A nanobody against a Bastillevirus tRNA methyltransferase

The target is the tRNA (cytosine34-2'-O)-methyltransferase of Bastillevirus, possibly a single domain of it.

Target sequence: MAGRDEIKNLTWQEAKEYMRRGKIVRHDSWSGYQNLWIMTGSEIAKQFSWGFGEMVGEPYIQDTYVYQDKKNRIHFGKKPPKSLRKDNDWIVCGTWTDKR

Starting nanobody, numbered sequentially like the target: QVQLQESGGGLVQAGGSLRLSCAASGSIFSDNIMGWYRQAPGKEREFVATITSDGFIVYADSVKGRFTISRDNAKNTVYLQMNSLKPEDTAVYYCAVMDLWTFLRRNAEPYWGQGTQVTVSS

Co-folded model of the target and the binder:
Amino acid sequence: MAGRDEIKNLTWQEAKEYMRRGKIVRHDSWSGYQNLWIMTGSEIAKQFSWGFGEMVGEPYIQDTYVYQDKKNRIHFGKKPPKSLRKDNDWIVCGTWTDKR
Amino acid sequence: QVQLQESGGGLVQAGGSLRLSCAASGSIFSDNIMGWYRQAPGKEREFVATITSDGFIVYADSVKGRFTISRDNAKNTVYLQMNSLKPEDTAVYYCAVMDLWTFLRRNAEPYWGQGTQVTVSS
């Protein structure tokens, strides 16, 4: 599955657009678990309901970068280093979806 | 197997301040999200603020600029500094914690504290 129908050689702006459409991207220099995606504010807000259904008015939350590092740790709200944002070495490598 | 202990609630006049604390103990991954929720009498539980172990913060619009969330990762403790309190902030405040992978997959319940009462008088 990996590599089939890959969309690659993306600029950072193009990679952001794919992430806004629910795709997972990586930089060509990355390895292992390194992936980047955007969770929409709506997706994050849904987590605050945590199966209770009792919450009134979901919070407004901005769309947020989510980065998985080499050691499979999760980081929110961090852009890639500027050096990686100035080239066209971005690749679509998956689709982000919530598990149910 | 995770326990949350909240403290710092009480009675305060409008315009006053309180600082809530919540320590998590037990088996929790270092990559987690902690937060504060509140429930006023006759109302459903409401999101207040969250903070991830990496320092990503979200606030409810109703508390932005008045409340500040912070944490001490070495102690697995989250804090809520509540300034400029209003009567509508009166509620039981609950601490919650979830590991980040569970949070991302939306496939488990958070751990909840027992709550601490905050009462803001006019």

All structures and binding effects described here are computed estimates, which only experiment could confirm.

Mutant 1. The edit is leucine 100 to asparagine, in the binder's CDR3, where the leucine lies against the target's Ile74 and Phe76. Versus the starting design, which serves as the template, the mutant is predicted to bind about equally well. Asn100 keeps both contacts and adds a hydrogen bond to the Ile74 backbone, while the binder's Thr52 loses touch with Phe76. The new bond may just repay the cost of burying a polar amide. The template is unchanged.

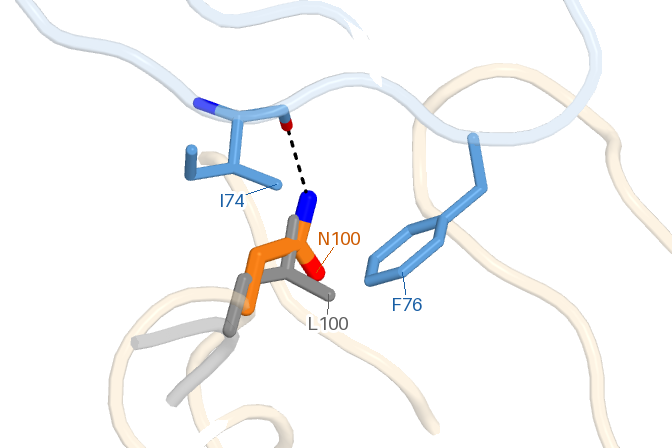
Leucine 100 to asparagine beside the target's Ile74 and Phe76, with the old side chain gray, the new one orange and target residues blue. Here and below, any dashes link polar atoms that lie close in one sampled model; a bond that most other predictions lack is treated as absent in the text.

Mutant 2. Aspartate 54 to glutamine alters a CDR2 residue that touches the target's His75 and hydrogen-bonds to it. The edit is classed as neutral for predicted affinity. Gln54 still rests on His75 but loses the bond, while the binder's Asp31 gains one to the backbone of the target's Ile74. Neither the charge nor the original bond seems essential when another polar residue stands in. Asp54 stays.

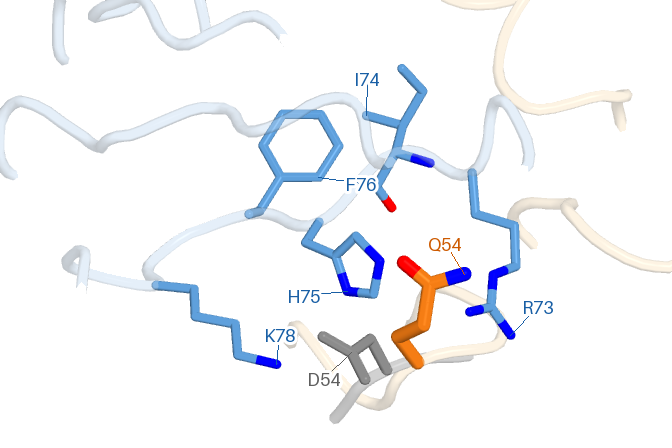
Aspartate 54 to glutamine, with the target's Arg73, Ile74, His75, Phe76 and Lys78.

Mutant 3. Aspartate 31 to asparagine changes a CDR1 residue that leans on the target's Arg73. By the model's reckoning, this mutant is a stronger binder than the template. Asn31 retains the Arg73 contact and forms a hydrogen bond to the backbone of Ile74, in a target strand. Aspartate made such a bond in mutant 2 without a net gain, so the advantage may lie in the amide itself, which can donate as well as accept and is cheaper to strip of water. This mutant becomes the template.

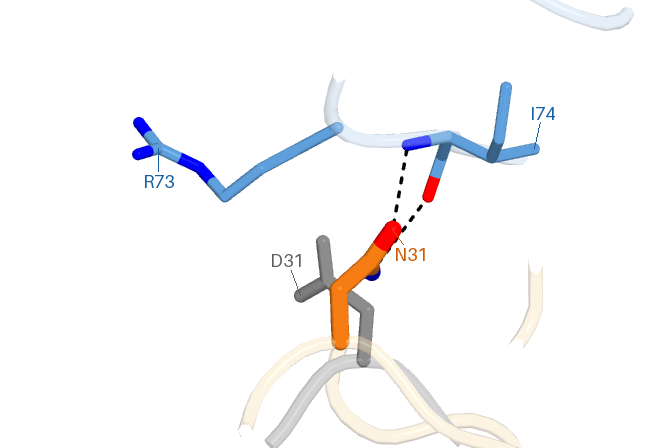
Aspartate 31 to asparagine, with the target's Arg73 and Ile74.

Mutant 4. Arginine 105 to glutamate reverses the charge of a CDR3 residue that has no persistent contact with the target. Predicted engagement remains about steady. Glu105 finds no partner either, which probably explains the tolerance. Elsewhere, the binder's Glu44 comes against the target's like-charged Glu54 without an evident net penalty. The edit is not kept.

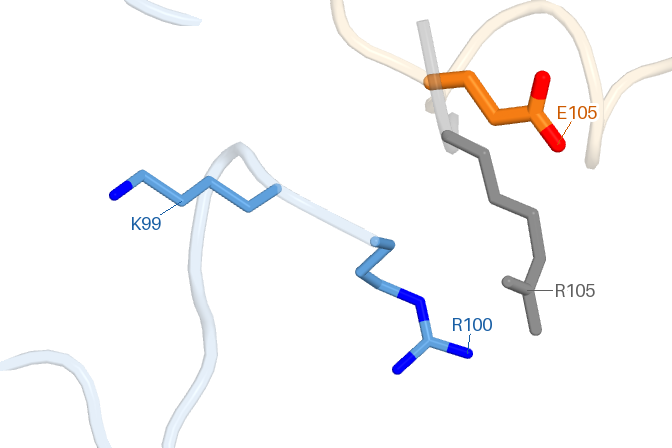
Arginine 105 to glutamate, with the target's Lys99 and Arg100.

Mutant 5. Asparagine 31 to lysine replaces the CDR1 amide that touches the target's Arg73 and bonds to the Ile74 backbone. With this edit, the binder is predicted to hold the target far less tightly. No reliable binding arrangement emerges, so there are no new contacts to inspect. A long, positively charged side chain may be repelled by Arg73 and poorly placed to reach the backbone. The template keeps Asn31.

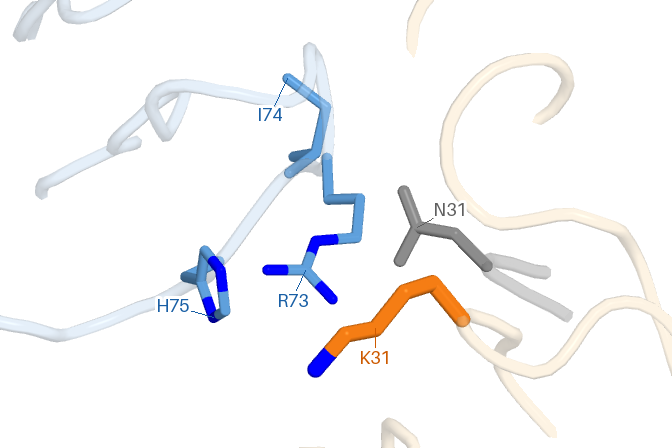
Asparagine 31 to lysine, with the target's Arg73, Ile74 and His75.

Mutant 6. Asparagine 31 to phenylalanine puts an aromatic ring at the same site, beside the target's Arg73 and Ile74. Versus the template, the mutant is expected to bind far worse, and its placement on the target is uncertain. The ring is bulky and cannot replace the amide's hydrogen bond. Taken with the aspartate and lysine results, this suggests a site suited to a short polar group. Asn31 stays.

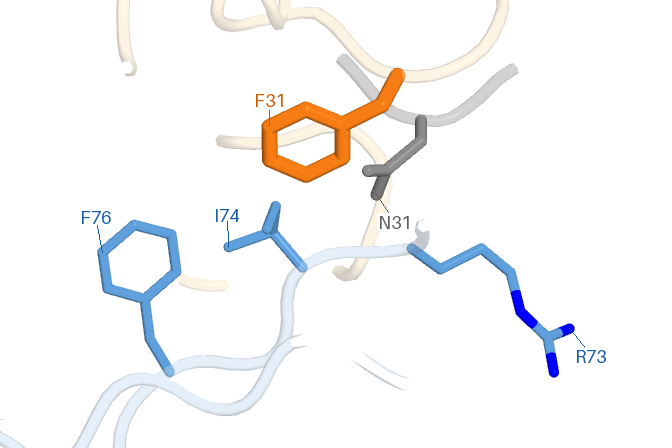
Asparagine 31 to phenylalanine, with the target's Arg73, Ile74 and Phe76.

Mutant 7. Glutamate 109 to lysine reverses a charge in CDR3, at a position with no lasting target contact. In predicted affinity, the edit ranks as about neutral. Lys109 also stays clear of the target, so its charge probably matters little. Other contacts shift: the binder's Tyr37 and Met98 leave the target's Trp50, while Tyr37 meets the target's Met55 and the binder's Ile33 meets the target's Phe52. The template is unchanged.

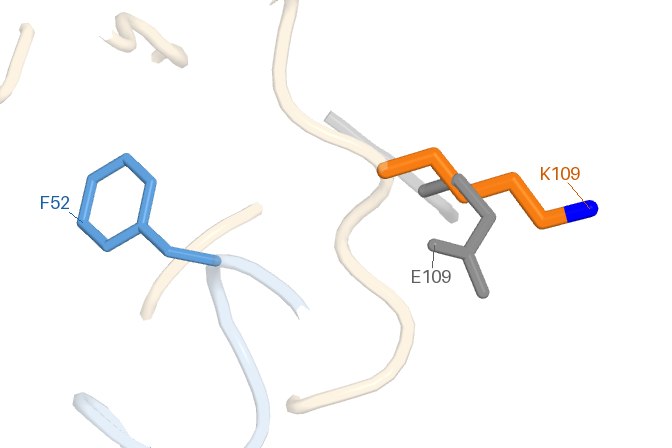
Glutamate 109 to lysine, with the target's Phe52.

Mutant 8. Phenylalanine 103 to leucine alters a CDR3 residue that sits against the target's Gln47, Phe48 and Trp50 and hydrogen-bonds to Gln47 through its backbone. The model rates this mutant a stronger binder than the template. Leu103 keeps Phe48 and Trp50 but gives up both interactions with Gln47, and the binder's Phe47, Trp101 and Arg106 each lose a contact too. These losses do not explain the gain, although a smaller hydrophobic side chain may settle more easily against the two target rings. This mutant becomes the template, carrying Asn31 and Leu103.

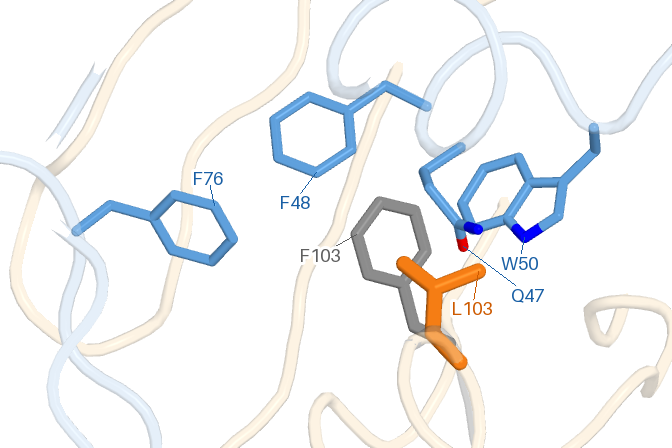
Phenylalanine 103 to leucine, with the target's Gln47, Phe48, Trp50 and Phe76.

Mutant 9. Aspartate 54 to leucine exchanges the CDR2 carboxylate bonded to the target's His75 for a hydrocarbon of similar size. Predicted engagement fades sharply, and no trustworthy complex is obtained. Glutamine lost the His75 bond at little cost, so the missing bond is unlikely to be the whole reason. The position may need a polar group that interacts well with both histidine and water. Asp54 is retained.

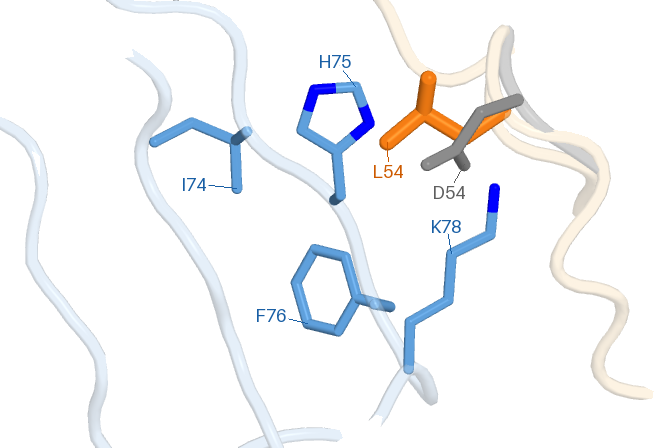
Aspartate 54 to leucine, laid onto the template's pose, with the target's Ile74, His75, Phe76 and Lys78.

Mutant 10. Phenylalanine 56 to isoleucine changes a CDR2 ring that contacts the target's Phe48, Thr64 and Phe76. With isoleucine, the binder appears in the prediction to bind far less tightly, and it cannot be placed with confidence. Isoleucine is hydrophobic, but it is shorter and branches close to the backbone. It probably cannot span the three target residues as a flat ring does. The template keeps Phe56.

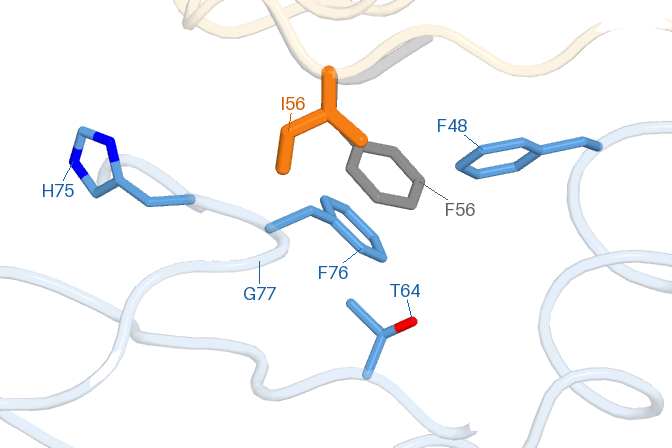
Phenylalanine 56 to isoleucine, laid onto the template's pose, with the target's Phe48, Thr64, His75, Phe76 and Gly77.

Mutant 11. Phenylalanine 56 to valine puts a smaller branched side chain in place of the ring touching the target's Phe48, Thr64 and Phe76. Versus the template, predicted binding is far worse, with no dependable binding geometry. Valine has even less reach than isoleucine and would likely leave a gap beside the target's two phenylalanines. The edit is discarded.

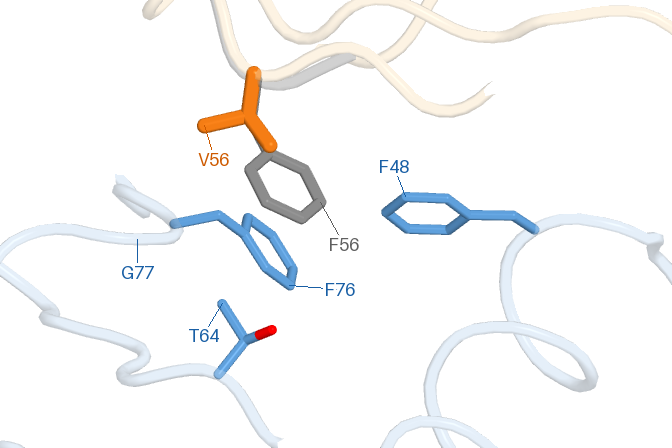
Phenylalanine 56 to valine, laid onto the template's pose, with the target's Phe48, Thr64, Phe76 and Gly77.

Mutant 12. Leucine 104 to methionine alters a CDR3 residue nestled among the target's Met39, Gln47, Ile74, Phe76 and Trp96. The edit is classed as reducing predicted affinity. Met104 keeps the hydrophobic partners but loses Gln47, while the binder's Trp101 regains a contact with the target's Asn72. An unbranched, flexible chain may fill this pocket less snugly and give up more freedom on binding. Leu104 stays.

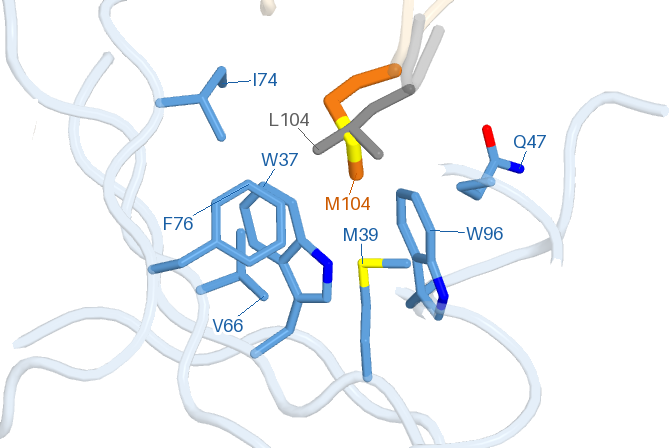
Leucine 104 to methionine, with the target's Trp37, Met39, Gln47, Val66, Ile74, Phe76 and Trp96.

Mutant 13. Leucine 104 to phenylalanine enlarges the side chain held by the target's Met39, Gln47, Ile74, Phe76 and Trp96. By the model's estimate, the mutant is a weaker binder than the template. Phe104 reaches the target's Trp37 but leaves Gln47 and Phe76, and the binder's Leu103 takes up a contact with Gln47. Since methionine also falls short, the pocket seems to select for leucine's shape as well as its hydrophobicity. The template is unchanged.

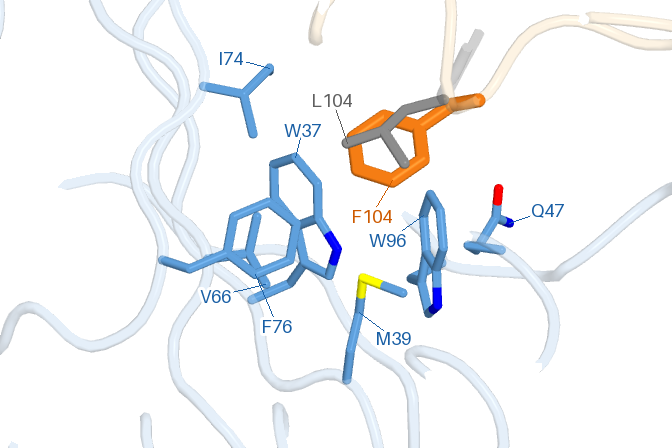
Leucine 104 to phenylalanine, with the target's Trp37, Met39, Gln47, Val66, Ile74, Phe76 and Trp96.

Mutant 14. Aspartate 54 to tryptophan places a large ring system where the CDR2 carboxylate bonds to the target's His75. Modelled engagement falls steeply, and no convincing complex forms. Tryptophan could in principle stack on histidine, but like leucine it is largely nonpolar, and its bulk may add crowding. Both results fit a preference for a modest polar side chain. Asp54 stays.

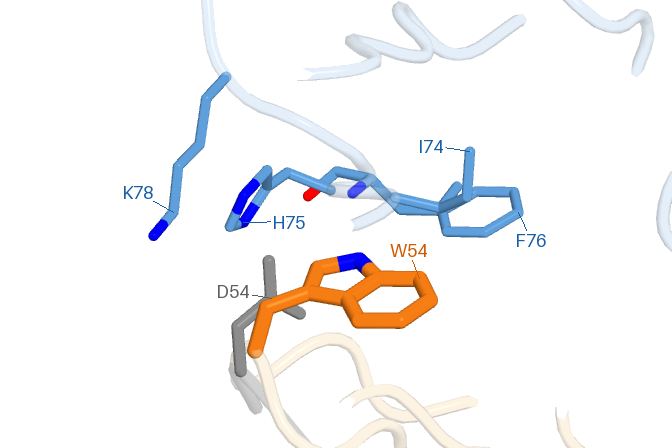
Aspartate 54 to tryptophan, laid onto the template's pose, with the target's Ile74, His75, Phe76 and Lys78.

Mutant 15. Phenylalanine 56 to glycine removes the CDR2 side chain that meets the target's Phe48, Thr64 and Phe76. With glycine, the binder is expected to bind far less tightly, and its position on the target is unresolved. Glycine offers no side-chain surface to bury and may also loosen the loop. The template keeps Phe56.

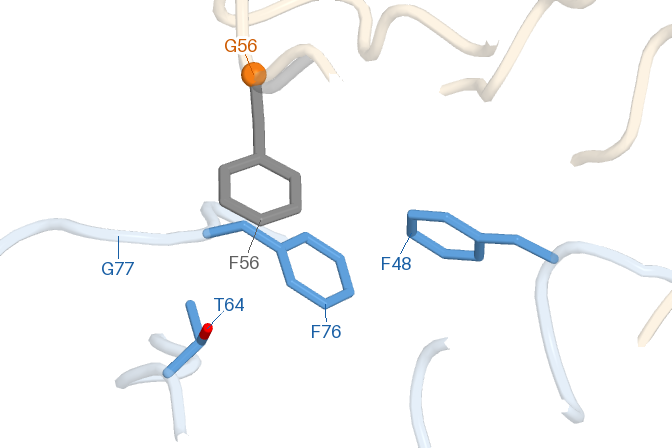
Phenylalanine 56 to glycine, laid onto the template's pose, with the target's Phe48, Thr64, Phe76 and Gly77.

Mutant 16. Arginine 105 to tyrosine changes a CDR3 residue that, in the present template, only grazes the target's Trp37, Gln68 and Trp96. Versus the template, the mutant is computed to bind about equally well. Tyr105 hydrogen-bonds to Gln68 and rests on Trp96, yet these additions bring no clear benefit. As glutamate was also tolerated, this is probably a rim position where contacts do little more than replace those with water. The edit is not kept.

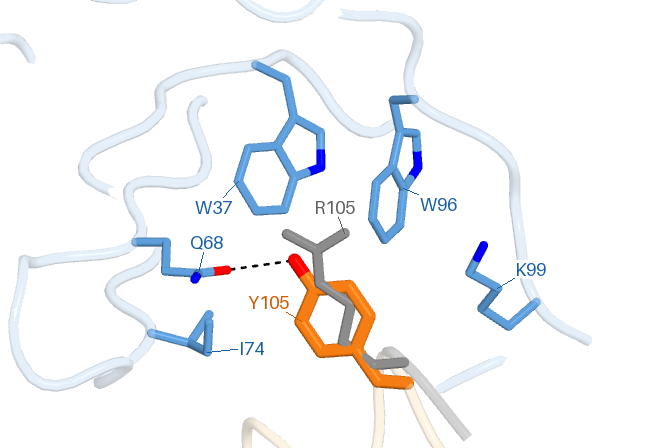
Arginine 105 to tyrosine, with the target's Trp37, Gln68, Ile74, Trp96 and Lys99.

Mutant 17. Threonine 52 to arginine lengthens a CDR2 residue that just brushes the target's Phe76. The edit is classed as strongly reducing predicted affinity, and no credible bound arrangement is found. A light contact need not mean spare room: arginine may crowd the neighbouring binder residues or push a charge against a hydrophobic surface. Thr52 is retained.

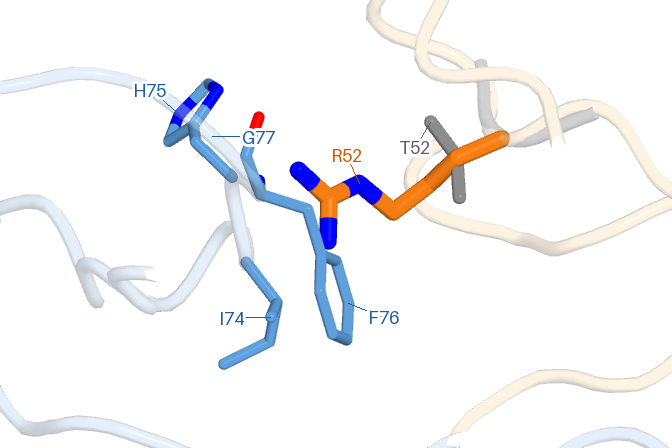
Threonine 52 to arginine, laid onto the template's pose, with the target's Ile74, His75, Phe76 and Gly77.

Mutant 18. Phenylalanine 56 to leucine substitutes an aliphatic side chain for the ring against the target's Phe48, Thr64 and Phe76. In the model's assessment, the mutant is a far weaker binder than the template. Leu56 still touches both phenylalanines and gains the target's Ile44, but loses Thr64. Read with isoleucine, valine and glycine, this suggests that the site needs the breadth and flat face of an aromatic ring, and that touching similar partners is not enough. Phe56 stays.

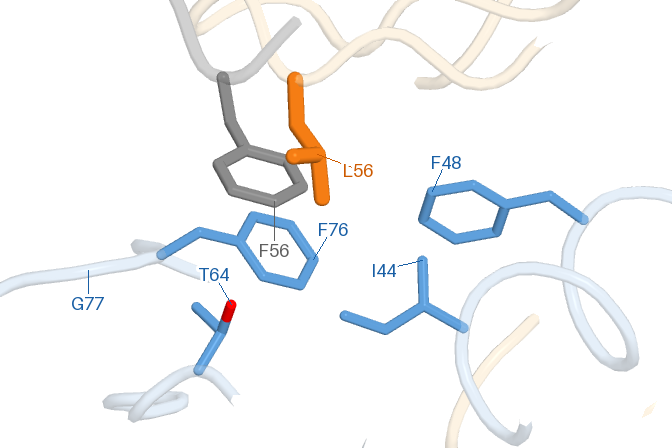
Phenylalanine 56 to leucine, with the target's Ile44, Phe48, Thr64, Phe76 and Gly77.

Mutant 19. Isoleucine 33 to valine trims a methylene from a CDR1 residue lying against the target's Phe48 and Trp50. Engagement is predicted to remain about steady. Val33 keeps Phe48 but no longer reaches Trp50. The binder's Thr50 and Val58 also lose contacts, while its Phe47 gains one with Phe48 and a backbone hydrogen bond to the target's Phe52. These changes may roughly cancel. The template keeps Ile33.

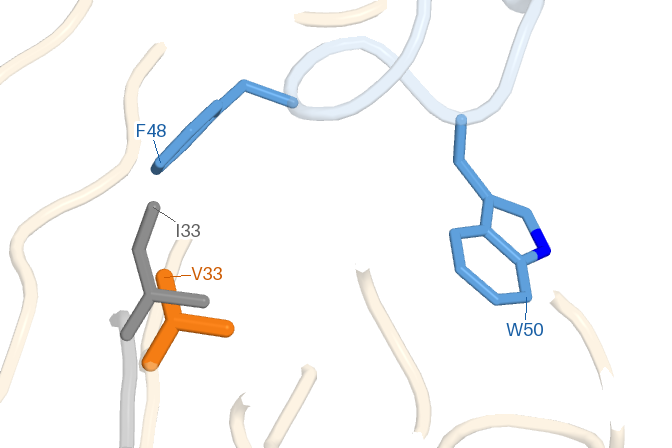
Isoleucine 33 to valine, with the target's Phe48 and Trp50.

The best design overall is mutant 8, which combines aspartate 31 to asparagine with phenylalanine 103 to leucine. It is predicted to bind far better than the starting nanobody, and its interface is modelled with confidence.

Final sequence: QVQLQESGGGLVQAGGSLRLSCAASGSIFSNNIMGWYRQAPGKEREFVATITSDGFIVYADSVKGRFTISRDNAKNTVYLQMNSLKPEDTAVYYCAVMDLWTLLRRNAEPYWGQGTQVTVSS

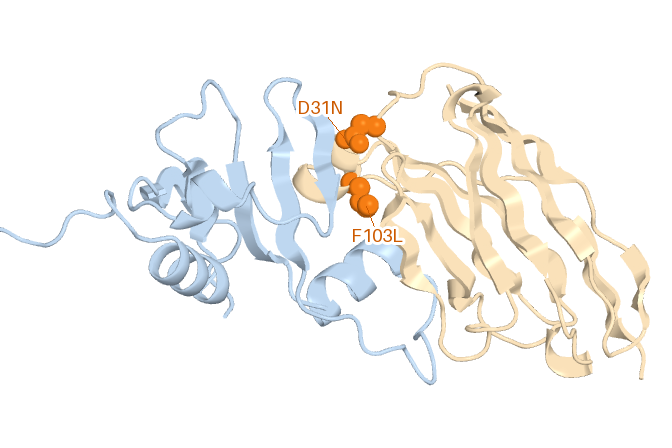
The whole final complex, with the target pale blue, the binder pale orange and the side chains that differ from the start as orange spheres.

On this target, the predictions favor closely fitted hydrophobic side chains, flanked by small polar ones. The binder's position 56 needs phenylalanine against the target's Phe48, Thr64 and Phe76, as every smaller replacement tried is heavily penalized. Position 104 favors leucine over methionine or phenylalanine in the pocket formed by the target's Met39, Gln47, Ile74, Phe76 and Trp96. Position 103 favors leucine over phenylalanine beside the target's Phe48 and Trp50, where isoleucine or valine serves at position 33. The binder's Tyr37, Met98 and Pro110 also cover Trp50, and its Arg45 and Trp112 meet the target's Phe52, though none of these is tested by an edit.

Along the target strand from Arg73 to His75, the predictions favor asparagine at binder position 31, bonded to the Ile74 backbone, and aspartate or glutamine at position 54. They argue against lysine or phenylalanine at 31, leucine or tryptophan at 54, and arginine in place of the small Thr52. Positions 100, 105 and 109 tolerate the changes tried, but neither extra hydrogen bonds nor reversed charges there improve predicted binding.